The target is a transcriptional regulator from Paenibacillaceae, a protein of the kind that controls when genes are read; the chain used here may be only one domain of it. The binder is a nanobody, a single antibody domain that meets its target mainly through three loops, CDR1, CDR2 and CDR3.

Target sequence: MTRENNIFDNMTLQEYLRGAAKRLPEQSASILMILKTKGSMNMNRLTLTAEINRSLLNKFVTPLEVMGLIQLDRYGMTKEYSLTALGEAFLNLK
Starting nanobody: DVQLVESGGGLVQPGGSLRLSCAASESVISLYQMAWYRQGPGEQRELVAVINTGGNTLYADSVKGRFTISRDNAKNMVYLLMSNLRPEDTAVYYCNRNEGRPWGQGTQVTVSS

The two are predicted to dock like this:
């Protein structure tokens, strides 16, 4: 079986990540910067700070969670999003 | 707040191995992506390795294939197994969740003949 050329065989990880960053919704990029500059916050505060409709918040945080750039902190019954070490490194990539 | 204590550093010859430990004061570290950073003489602190809650790992290119990050959530521990050490790996090593939280004292690793 001939191995077919994979699109990732000719692309560096940095090139892929920079492209992914351009494809992120503007609101997702805002969330990253908010968490970097203001620290962790719960979902309600995050929606207010980022000016995002509460019903749409998951649309913008899910890509960041899948990429491993943010994580959910747990404090008993309180849940807060925070930037990961990978998320900090990702922001420094540009 | 959770306190993190690094240990296991020391003086080793090039090619040697060390296992660093990161002990958490509370059991909550199992909920977080954890990382090892290092700071060499006159250098900025740099990310070395990351481990997520599911055990998946990422490494800086300079240490990939030589260092292994792992975790033991039952013991509230994160480890960094360093093998085939080079003089360039000489640094103070720190564990943390991200750069925005307080740093521990770190543990010194010195690689010299």
């Amino acid at each position: 079986m001939t191995r077919e050329n994979n699109i990732f065989d000719n692309m560096t990880l940095q090139e892929y990540l920079r492209g992914a960053a351009k494809r992120l919704p503007e609101q997702s990029a805002s969330i990253l910067m908010i968490l970097k500059t203001k620290g962790s916050m719960n979902m309600n505060r995050l929606t207010l700070t980022a000016e995002i409709n509460r019903s749409l918040l998951n649309k913008f945080v899910t890509p960041l969670e899948v990429m491993g750039l943010i994580q959910l902190d747990r404090y008993g019954m309180t849940k807060e999003y925070s930037l990961t070490a990978l998320g900090e490194a990702f922001l420094n990539l540009k | 707040d959770v306190q993190l204590v690094e240990s296991g550093g020391g003086l080793v010859q090039p090619g040697g191995s060390l296992r660093l430990s990161c002990a958490a004061s509370e059991s909550v570290i199992s909920l977080y992506q954890m990382a090892w950073y290092r700071q060499g003489p006159g250098e900025q602190r740099e990310l070395v390795a990351v481990i997520n809650t599911g055990g998946n790992t990422l490494y800086a290119d300079s240490v990939k294939g030589r260092f292994t990050i792992s975790r033991d959530n039952a013991k509230n521990m994160v480890y960094l197994l360093m093998s085939n050490l080079r003089p360039e790996d000489t640094a103070v090593y720190y564990c943390n969740r991200n750069e925005g939280r307080p740093w521990g004292q770190g543990t010194q690793v010195t690689v010299s003949s």

Residues are numbered straight along each chain, so the nanobody numbers do not follow an antibody scheme.

The site combines helices, strands and the loops between them. Target residues Leu13 and Tyr16, on a helix, and Leu86, at the start of another, offer greasy surface. Gln71 and Asp73, on a strand, are polar, and Asp73 is negatively charged. Leu83, Thr84 and Ala85 lead into the helix that carries Glu88, a second negative charge.

The starting nanobody meets this surface with all three loops. In CDR1, Tyr32 packs against target Gln71 and Asp73, while Gln33 hydrogen-bonds around Gly68, Gln71, Thr84, Ala85 and Leu86. In CDR2, Leu58 rests on Leu86. In CDR3, Arg97 forms a salt bridge with Asp73, Asn98 hydrogen-bonds to the backbone of Leu83, and Glu99 uses its own backbone to hydrogen-bond to Glu88.

Every structure and every binding outcome below comes from a prediction model, not from a laboratory measurement. Each trial changes the best design so far, called the reference, and a variant becomes the new reference only if it is predicted to bind better.

Trial 1 is Gly100Leu. Gly100 sits in the binder's CDR3, beside Glu99, and makes only slight contact with target Glu88. Should the binder carry Gly100Leu, its affinity for the target is predicted to fall. The reference stays as it was. The model does not settle on a reliable placement for this variant, so there are no new contacts to read. A likely reason is that a bulky, greasy side chain suits neither the tight space nor the charged neighbor.

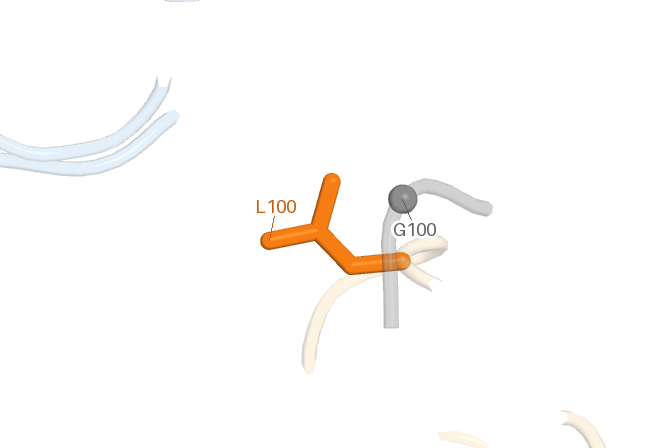
Close-up of Gly100Leu laid onto the earlier design's pose, with the old side chain in gray and the new one in orange; no target residue, which would be blue, is close enough to be drawn. Dashes in these pictures mark polar contacts in a single prediction; the description keeps to bonds found in a majority of the models.

Trial 2 is Gly100Ser/Arg101Tyr. It returns to Gly100 with a small polar side chain and also changes its CDR3 neighbor Arg101, which has no lasting contact with the target in the reference. Our calculations indicate that Gly100Ser/Arg101Tyr disfavors complex formation with the target, and the reference is kept. The variant's pose is again uncertain. Serine is far smaller than leucine, so bulk at position 100 may matter even in small amounts, but the tyrosine could equally be responsible.

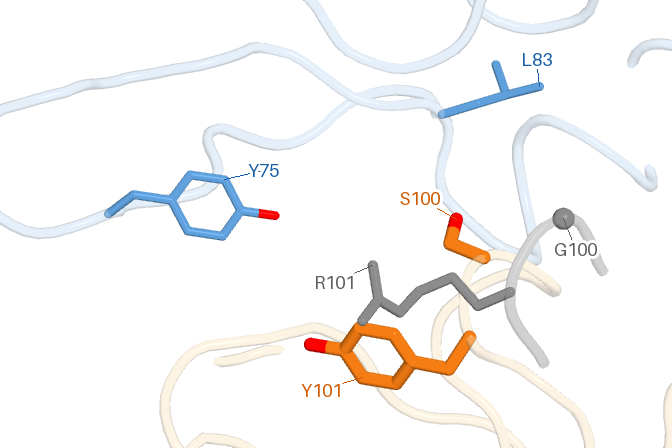
Close-up of Gly100Ser/Arg101Tyr laid onto the earlier design's pose, with target residues Tyr75 and Leu83.

Trial 3 is Tyr32Val/Gly100Gln. Tyr32, in CDR1, lays its aromatic ring against target Gln71 and Asp73; Gly100 has only its slight contact with Glu88. If Tyr32Val/Gly100Gln is made, predicted binding to the target is likely to be poorer, so the reference does not change. No dependable pose emerges. Valine has no ring and much less surface to offer Gln71 and Asp73, which may be part of the cost, though the glutamine at position 100 cannot be ruled out.

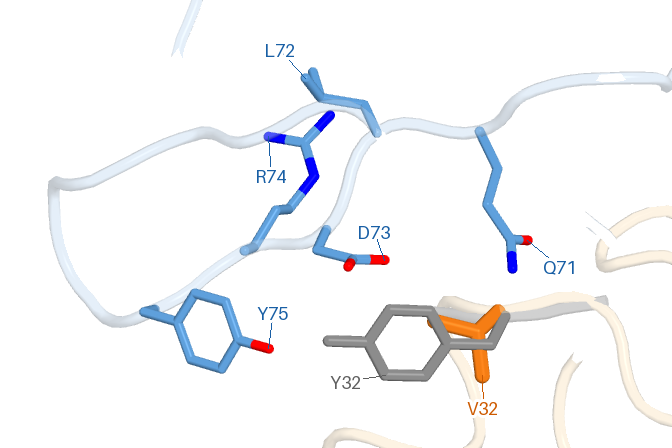
Close-up of Tyr32Val laid onto the earlier design's pose, with target residues Gln71, Leu72, Asp73, Arg74 and Tyr75.

Trial 4 is Arg97Leu/Gly100Ser. Arg97, in CDR3, pairs its positive charge with target Asp73, and its backbone hydrogen-bonds with that of Ala85. Gly100 is as before. On the matter of Arg97Leu/Gly100Ser, predicted binding suffers, and the reference stands. The model gives no trustworthy placement. Leucine cannot form a salt bridge, so Asp73 probably loses its charged partner, but the serine may contribute to the loss.

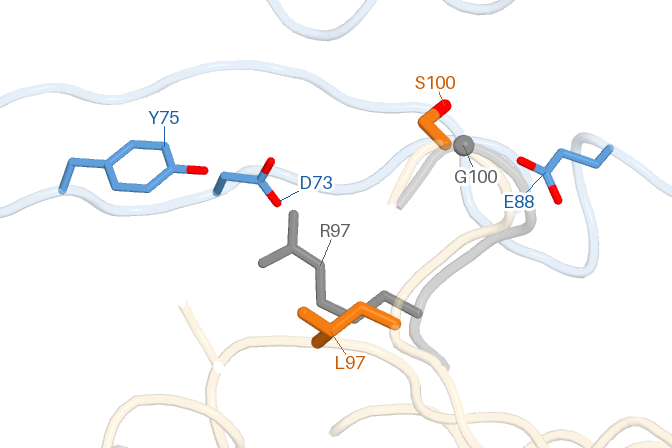
Close-up of Arg97Leu/Gly100Ser laid onto the earlier design's pose, with target residues Asp73, Tyr75 and Glu88.

Trial 5 is Tyr32Trp, a single substitution in CDR1. It exchanges one aromatic side chain for a larger one where Tyr32 packs against target Gln71 and Asp73. Tyr32Trp — predicted call: far better. It becomes the new reference. Curiously, Trp32 itself touches Gln71 and Asp73 only lightly. The gains appear beside it: the backbone of Leu31 now hydrogen-bonds to Gln71, and Leu58 reaches target Met11. The larger ring may help the loops settle, but the contacts alone do not account for so large a gain.

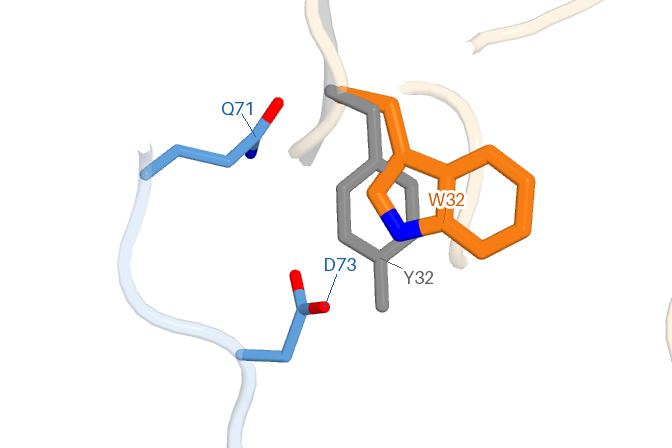
Close-up of Tyr32Trp, with the old binder laid onto the new pose and target residues Gln71 and Asp73.

Trial 6 is Gly55Asn/Asn56Gln, at the tip of CDR2. Neither Gly55 nor Asn56 has a lasting contact with the target. Should the binder carry Gly55Asn/Asn56Gln, its affinity for the target is predicted to rise, and the pair is carried forward. Gln56 now packs against target Phe8, while Asn55 still touches nothing steadily. In CDR1, Glu26 gains a hydrogen bond to Tyr75 and Val28 packs against the same residue, whereas Gln33 and Val50 lose their packing on Leu86. The longer side chain at position 56 probably explains the reach to Phe8, but the two substitutions' shares in the improvement cannot be separated.

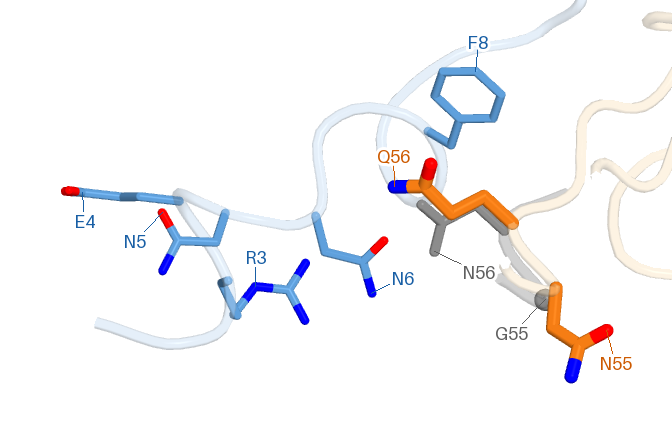
Close-up of Gly55Asn/Asn56Gln, with target residues Arg3, Glu4, Asn5, Asn6 and Phe8.

Trial 7 is Gln56Gly/Thr57Ala. It takes away the side chain that packs against target Phe8 and trims Thr57, which touches Phe8 lightly. Our calculations indicate that Gln56Gly/Thr57Ala is neutral toward complex formation with the target, so the reference is retained. Both contacts with Phe8 disappear, as do those of Glu26 and Val28 with Tyr75 and a backbone hydrogen bond from Asp61 to Gln14. Val50 gains packing on Leu13. The contact with Phe8 therefore seems to add little on its own.

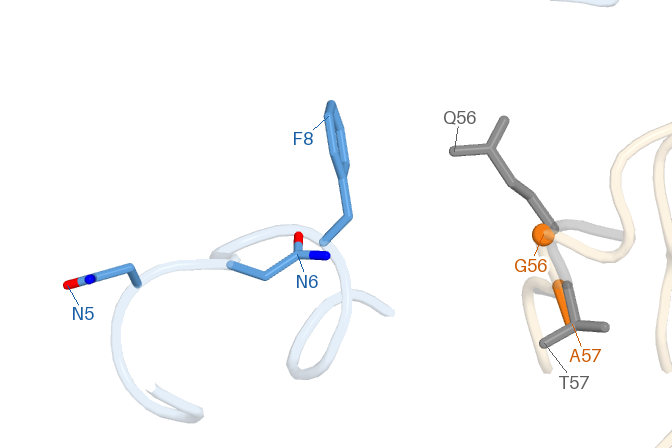
Close-up of Gln56Gly/Thr57Ala, with target residues Asn5, Asn6 and Phe8.

Trial 8 is Val28Arg/Tyr59Glu. Val28, in CDR1, packs against target Tyr75. Tyr59, in CDR2, shares a backbone-to-backbone hydrogen bond with Leu13. If Val28Arg/Tyr59Glu is made, predicted binding to the target is likely to be far poorer, and the reference remains. Glu59 keeps only a faint contact with Leu13, and Arg28 only a faint one with Tyr75. Nearby, Leu47 loses Leu13, Leu58 loses Tyr16 and Asp61 loses its hydrogen bond to Gln14. A negative charge probably sits badly beside greasy Leu13, though Val28Arg may also do harm.

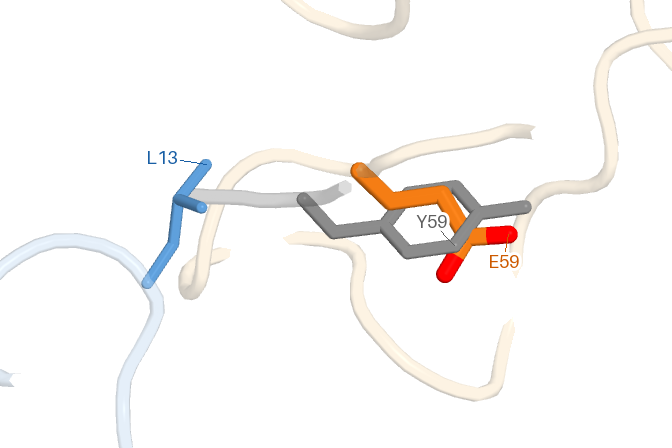
Close-up of Tyr59Glu, with target residue Leu13.

Trial 9 is Leu58Ile/Asn98Asp. Leu58, in CDR2, now nestles among target Phe8, Met11, Leu13, Tyr16 and Leu86. Asn98, in CDR3, hydrogen-bonds to the backbone of Leu83 and packs against Glu88. On the matter of Leu58Ile/Asn98Asp, predicted binding suffers badly, and the reference is unchanged. The pose cannot be relied on. Aspartate would bring a negative charge close to Glu88, a plausible source of repulsion, but the change at Leu58 may share the blame.

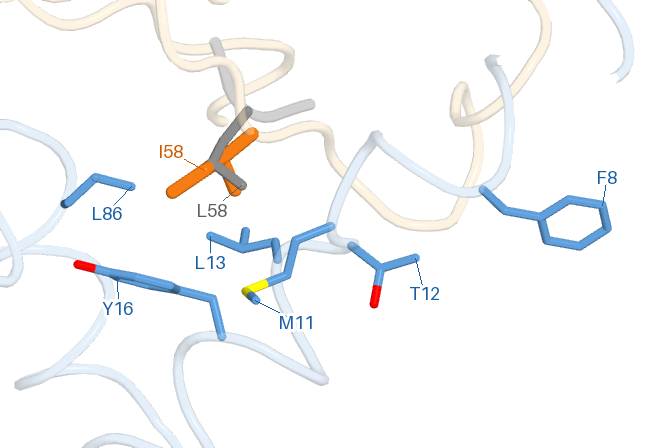
Close-up of Leu58Ile, with target residues Phe8, Met11, Thr12, Leu13, Tyr16 and Leu86.

Trial 10 is Val50Arg/Glu99His. Val50, in CDR2, lightly touches target Leu13. Glu99, in CDR3, hydrogen-bonds to Glu88 through its backbone and packs against it, despite the two like charges. Val50Arg/Glu99His — predicted call: far worse. The reference stays in place. The model cannot place the variant with confidence. A large charged arginine is probably a poor match for Leu13; the contacts do not show why replacing Glu99 would hurt, or whether it does.

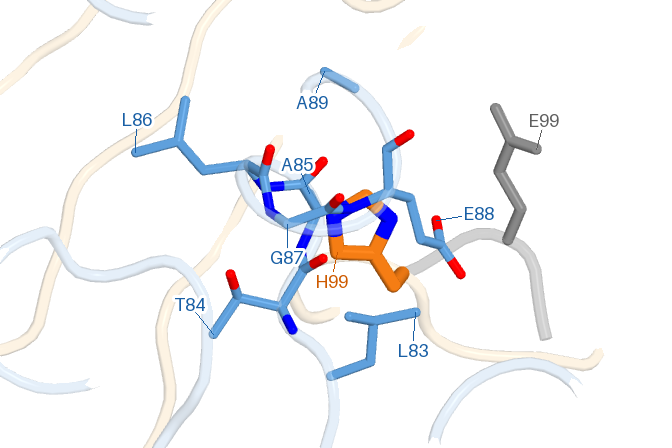
Close-up of Glu99His laid onto the earlier design's pose, with target residues Leu83, Thr84, Ala85, Leu86, Gly87, Glu88 and Ala89.

Trial 11 is Trp32Phe/Asn98Ala. Trp32 makes light contact with target Gln71, Asp73 and Tyr75, and Asn98 holds the backbone of Leu83 and packs against Glu88. Should the binder carry Trp32Phe/Asn98Ala, its affinity for the target is predicted to fall steeply, so neither change is kept. No firm pose is available. Alanine has no polar side-chain group with which to hold Leu83, a likely cost, but the smaller ring at position 32 may matter too.

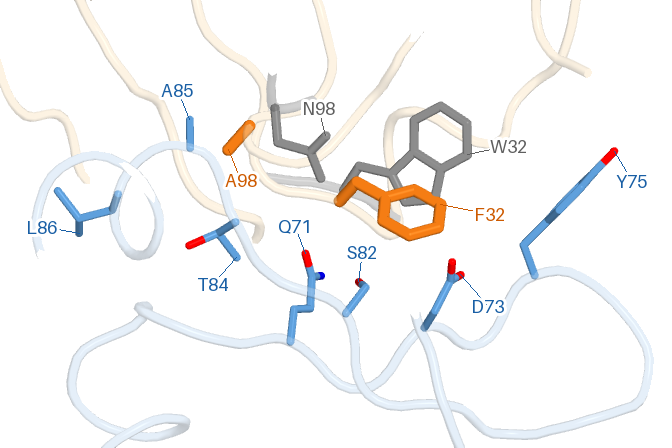
Close-up of Trp32Phe/Asn98Ala laid onto the earlier design's pose, with target residues Gln71, Asp73, Tyr75, Ser82, Thr84, Ala85 and Leu86.

Trial 12 is Val28Ile/Leu58Thr. Val28 packs against target Tyr75, and Leu58 fills the greasy patch formed by Phe8, Met11, Leu13, Tyr16 and Leu86. Our calculations indicate that Val28Ile/Leu58Thr strongly disfavors complex formation with the target, and the reference holds. The predicted placement is too uncertain to interpret. Threonine is smaller and more polar than leucine, so it probably fills this patch poorly, although the effect of Val28Ile is not isolated.

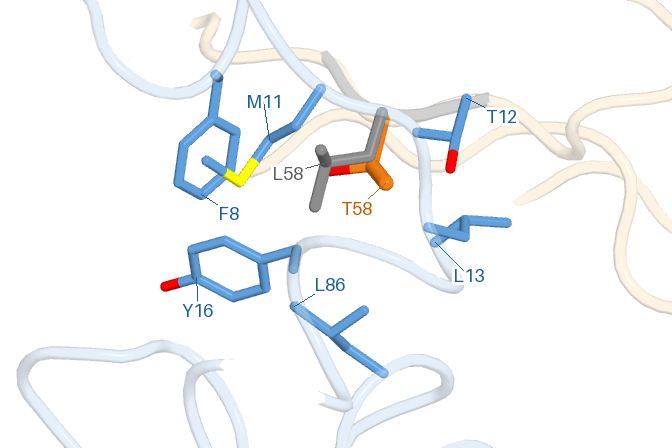
Close-up of Leu58Thr laid onto the earlier design's pose, with target residues Phe8, Met11, Thr12, Leu13, Tyr16 and Leu86.

Trial 13 is Thr57Ala/Asn98Ser. Thr57 brushes target Phe8; Asn98 hydrogen-bonds to the backbone of Leu83 and packs against Glu88. If Thr57Ala/Asn98Ser is made, predicted binding to the target is likely to be comparable, and the reference is not replaced. Ala57 still brushes Phe8. Ser98 gives up Leu83 but hydrogen-bonds to Glu88 and packs against it, while Val50 gains packing on Leu13. A small, uncharged polar side chain seems able to stand in for asparagine here.

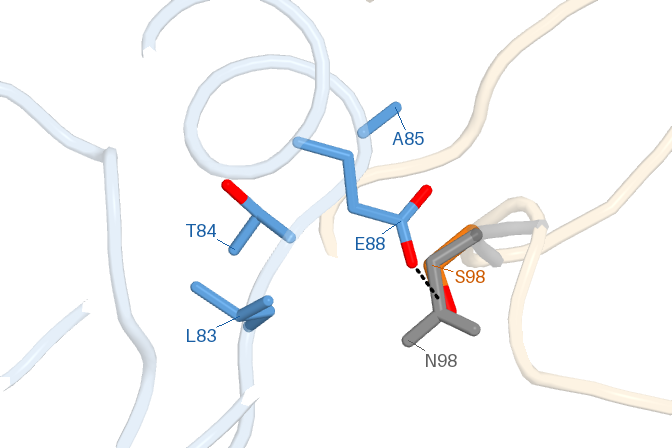
Close-up of Asn98Ser, with target residues Leu83, Thr84, Ala85 and Glu88.

Trial 14 is Leu31Arg/Arg101Gln. Leu31, in CDR1, hydrogen-bonds to target Gln71 through its backbone and packs against Tyr75. Arg101, in CDR3, has slight contacts with Ser40, Asp73 and Ser82. On the matter of Leu31Arg/Arg101Gln, predicted binding improves, and both substitutions enter the new reference. Arg31 keeps the backbone hydrogen bond to Gln71, but the packing on Tyr75 goes, along with the contacts Glu26 and Val28 made there. Gln101 has no steady contact. The listed contacts shrink rather than grow, so they do not explain the gain.

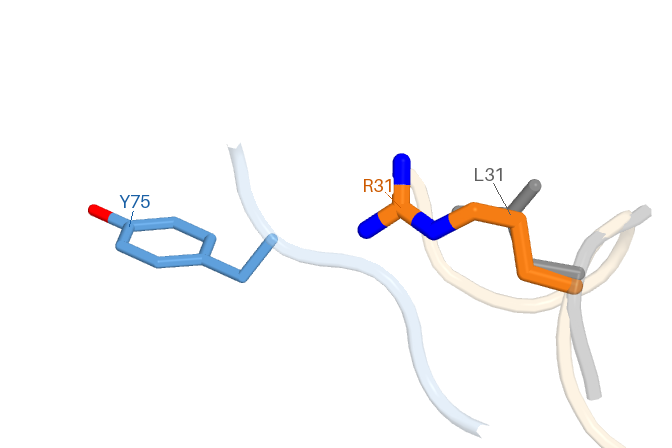
Close-up of Leu31Arg, with target residue Tyr75.

Trial 15 is Asn98His/Gly100Leu. Asn98 still hydrogen-bonds to the backbone of target Leu83, and Gly100 still lies lightly against Glu88. Asn98His/Gly100Leu — predicted call: far worse. The reference is left alone. The variant has no pose worth reading. Leucine at position 100 was already unfavorable by itself, so its bulk probably contributes here; what histidine does remains open.

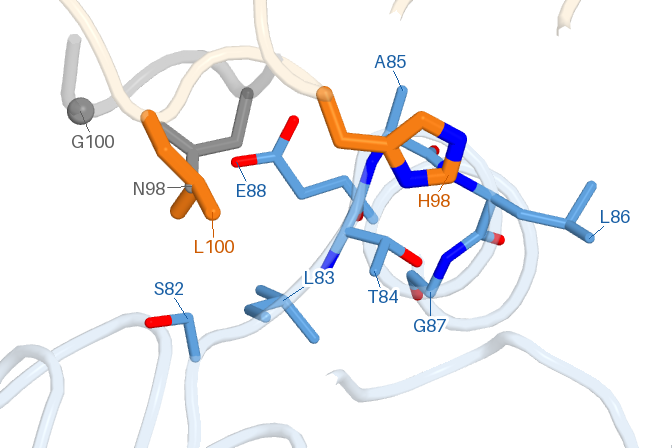
Close-up of Asn98His/Gly100Leu laid onto the earlier design's pose, with target residues Ser82, Leu83, Thr84, Ala85, Leu86, Gly87 and Glu88.

Trial 16 is Thr53Arg/Arg97Asn. Thr53, in CDR2, lightly touches target Gln71. Arg97 hydrogen-bonds to Gln71, forms the salt bridge with Asp73 and pairs backbone to backbone with Ala85. Should the binder carry Thr53Arg/Arg97Asn, its affinity for the target is predicted to fall sharply, and the reference persists. Its pose is unreliable. Asparagine is polar but uncharged, so it cannot replace the salt bridge to Asp73, a probable part of the loss alongside any effect of Thr53Arg.

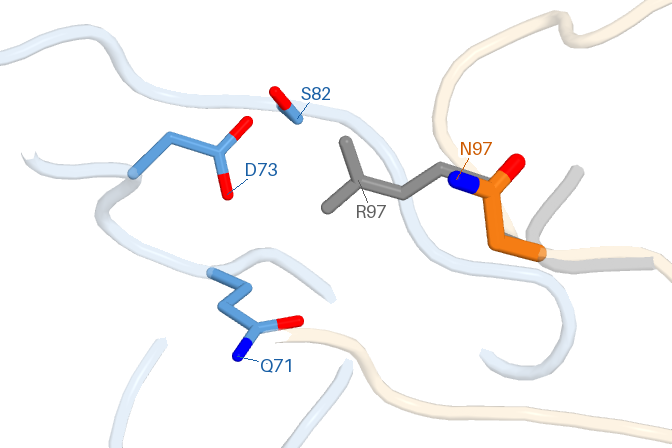
Close-up of Arg97Asn laid onto the earlier design's pose, with target residues Gln71, Asp73 and Ser82.

Trial 17 is Arg31Phe/Tyr59His. Arg31 hydrogen-bonds to target Gln71 through its backbone, and Tyr59 shares its backbone-to-backbone hydrogen bond with Leu13. Our calculations indicate that Arg31Phe/Tyr59His strongly disfavors complex formation with the target, so the reference is not updated. Phe31 only grazes Gln71, and His59 has no steady contact; a new hydrogen bond from Arg97 to Ser82 does not make up for this. The loss of both backbone hydrogen bonds is the likeliest reason, with the two substitutions' shares unknown.

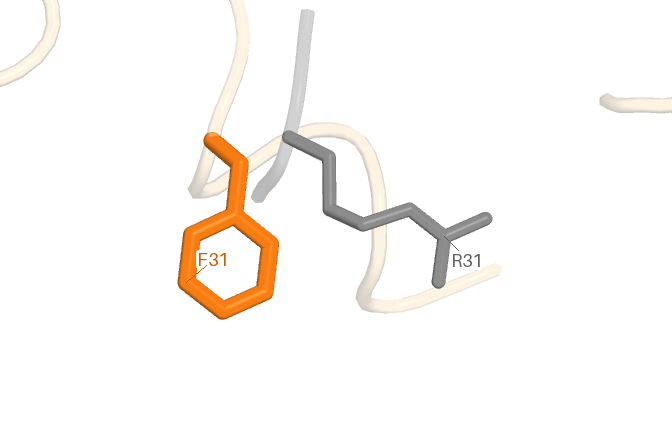
Close-up of Arg31Phe; no target residue is close enough to be drawn.

The best design overall is the one set in trial 14. It differs from the starting nanobody by Leu31Arg, Tyr32Trp, Gly55Asn, Asn56Gln and Arg101Gln, and is predicted to bind far better than the start.

Final nanobody: DVQLVESGGGLVQPGGSLRLSCAASESVISRWQMAWYRQGPGEQRELVAVINTGNQTLYADSVKGRFTISRDNAKNMVYLLMSNLRPEDTAVYYCNRNEGQPWGQGTQVTVSS

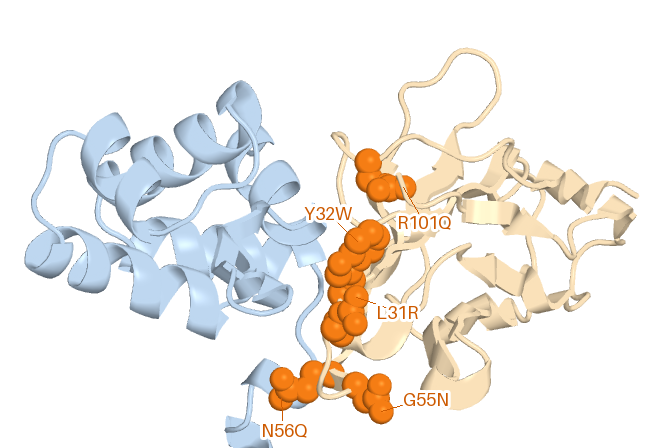
The whole final complex, with the target in pale blue, the binder in pale orange and the side chains that differ from the start shown as orange spheres.

What this target wants, as far as the predictions go, is a binder that matches a greasy patch on one side and a charged, polar strand on the other. For the patch around target Met11, Leu13, Tyr16 and Leu86, they favor leucine at binder position 58; isoleucine and threonine both came with large losses, though never alone. Tyrosine at position 59 is also favored, since glutamate and histidine there accompanied large losses, and position 50 is probably best left uncharged.

For target Asp73, the predictions favor arginine at position 97, where a positive charge can form a salt bridge; leucine and asparagine both accompanied losses. Position 32 favors a large aromatic side chain. Tryptophan over tyrosine is the clearest gain, having been tested alone, while valine and phenylalanine appeared only in losing pairs.

Near Leu83 and Glu88, position 98 suits a small, uncharged polar side chain: asparagine works and serine looks equivalent, whereas aspartate, alanine and histidine all came with large losses in pairs. Position 100 is best kept as glycine, since leucine was unfavorable alone and every other variant containing a replacement there also lost. Glu99 is safest unchanged, though its one test was shared.

The tip of CDR2, at positions 56 and 57, appears forgiving. Arginine at position 31 with glutamine at 101 is favored as a pair, for reasons the contacts do not reveal. The things to avoid are added negative charge near Glu88, charged or polar side chains against the greasy patch, and bulk at position 100.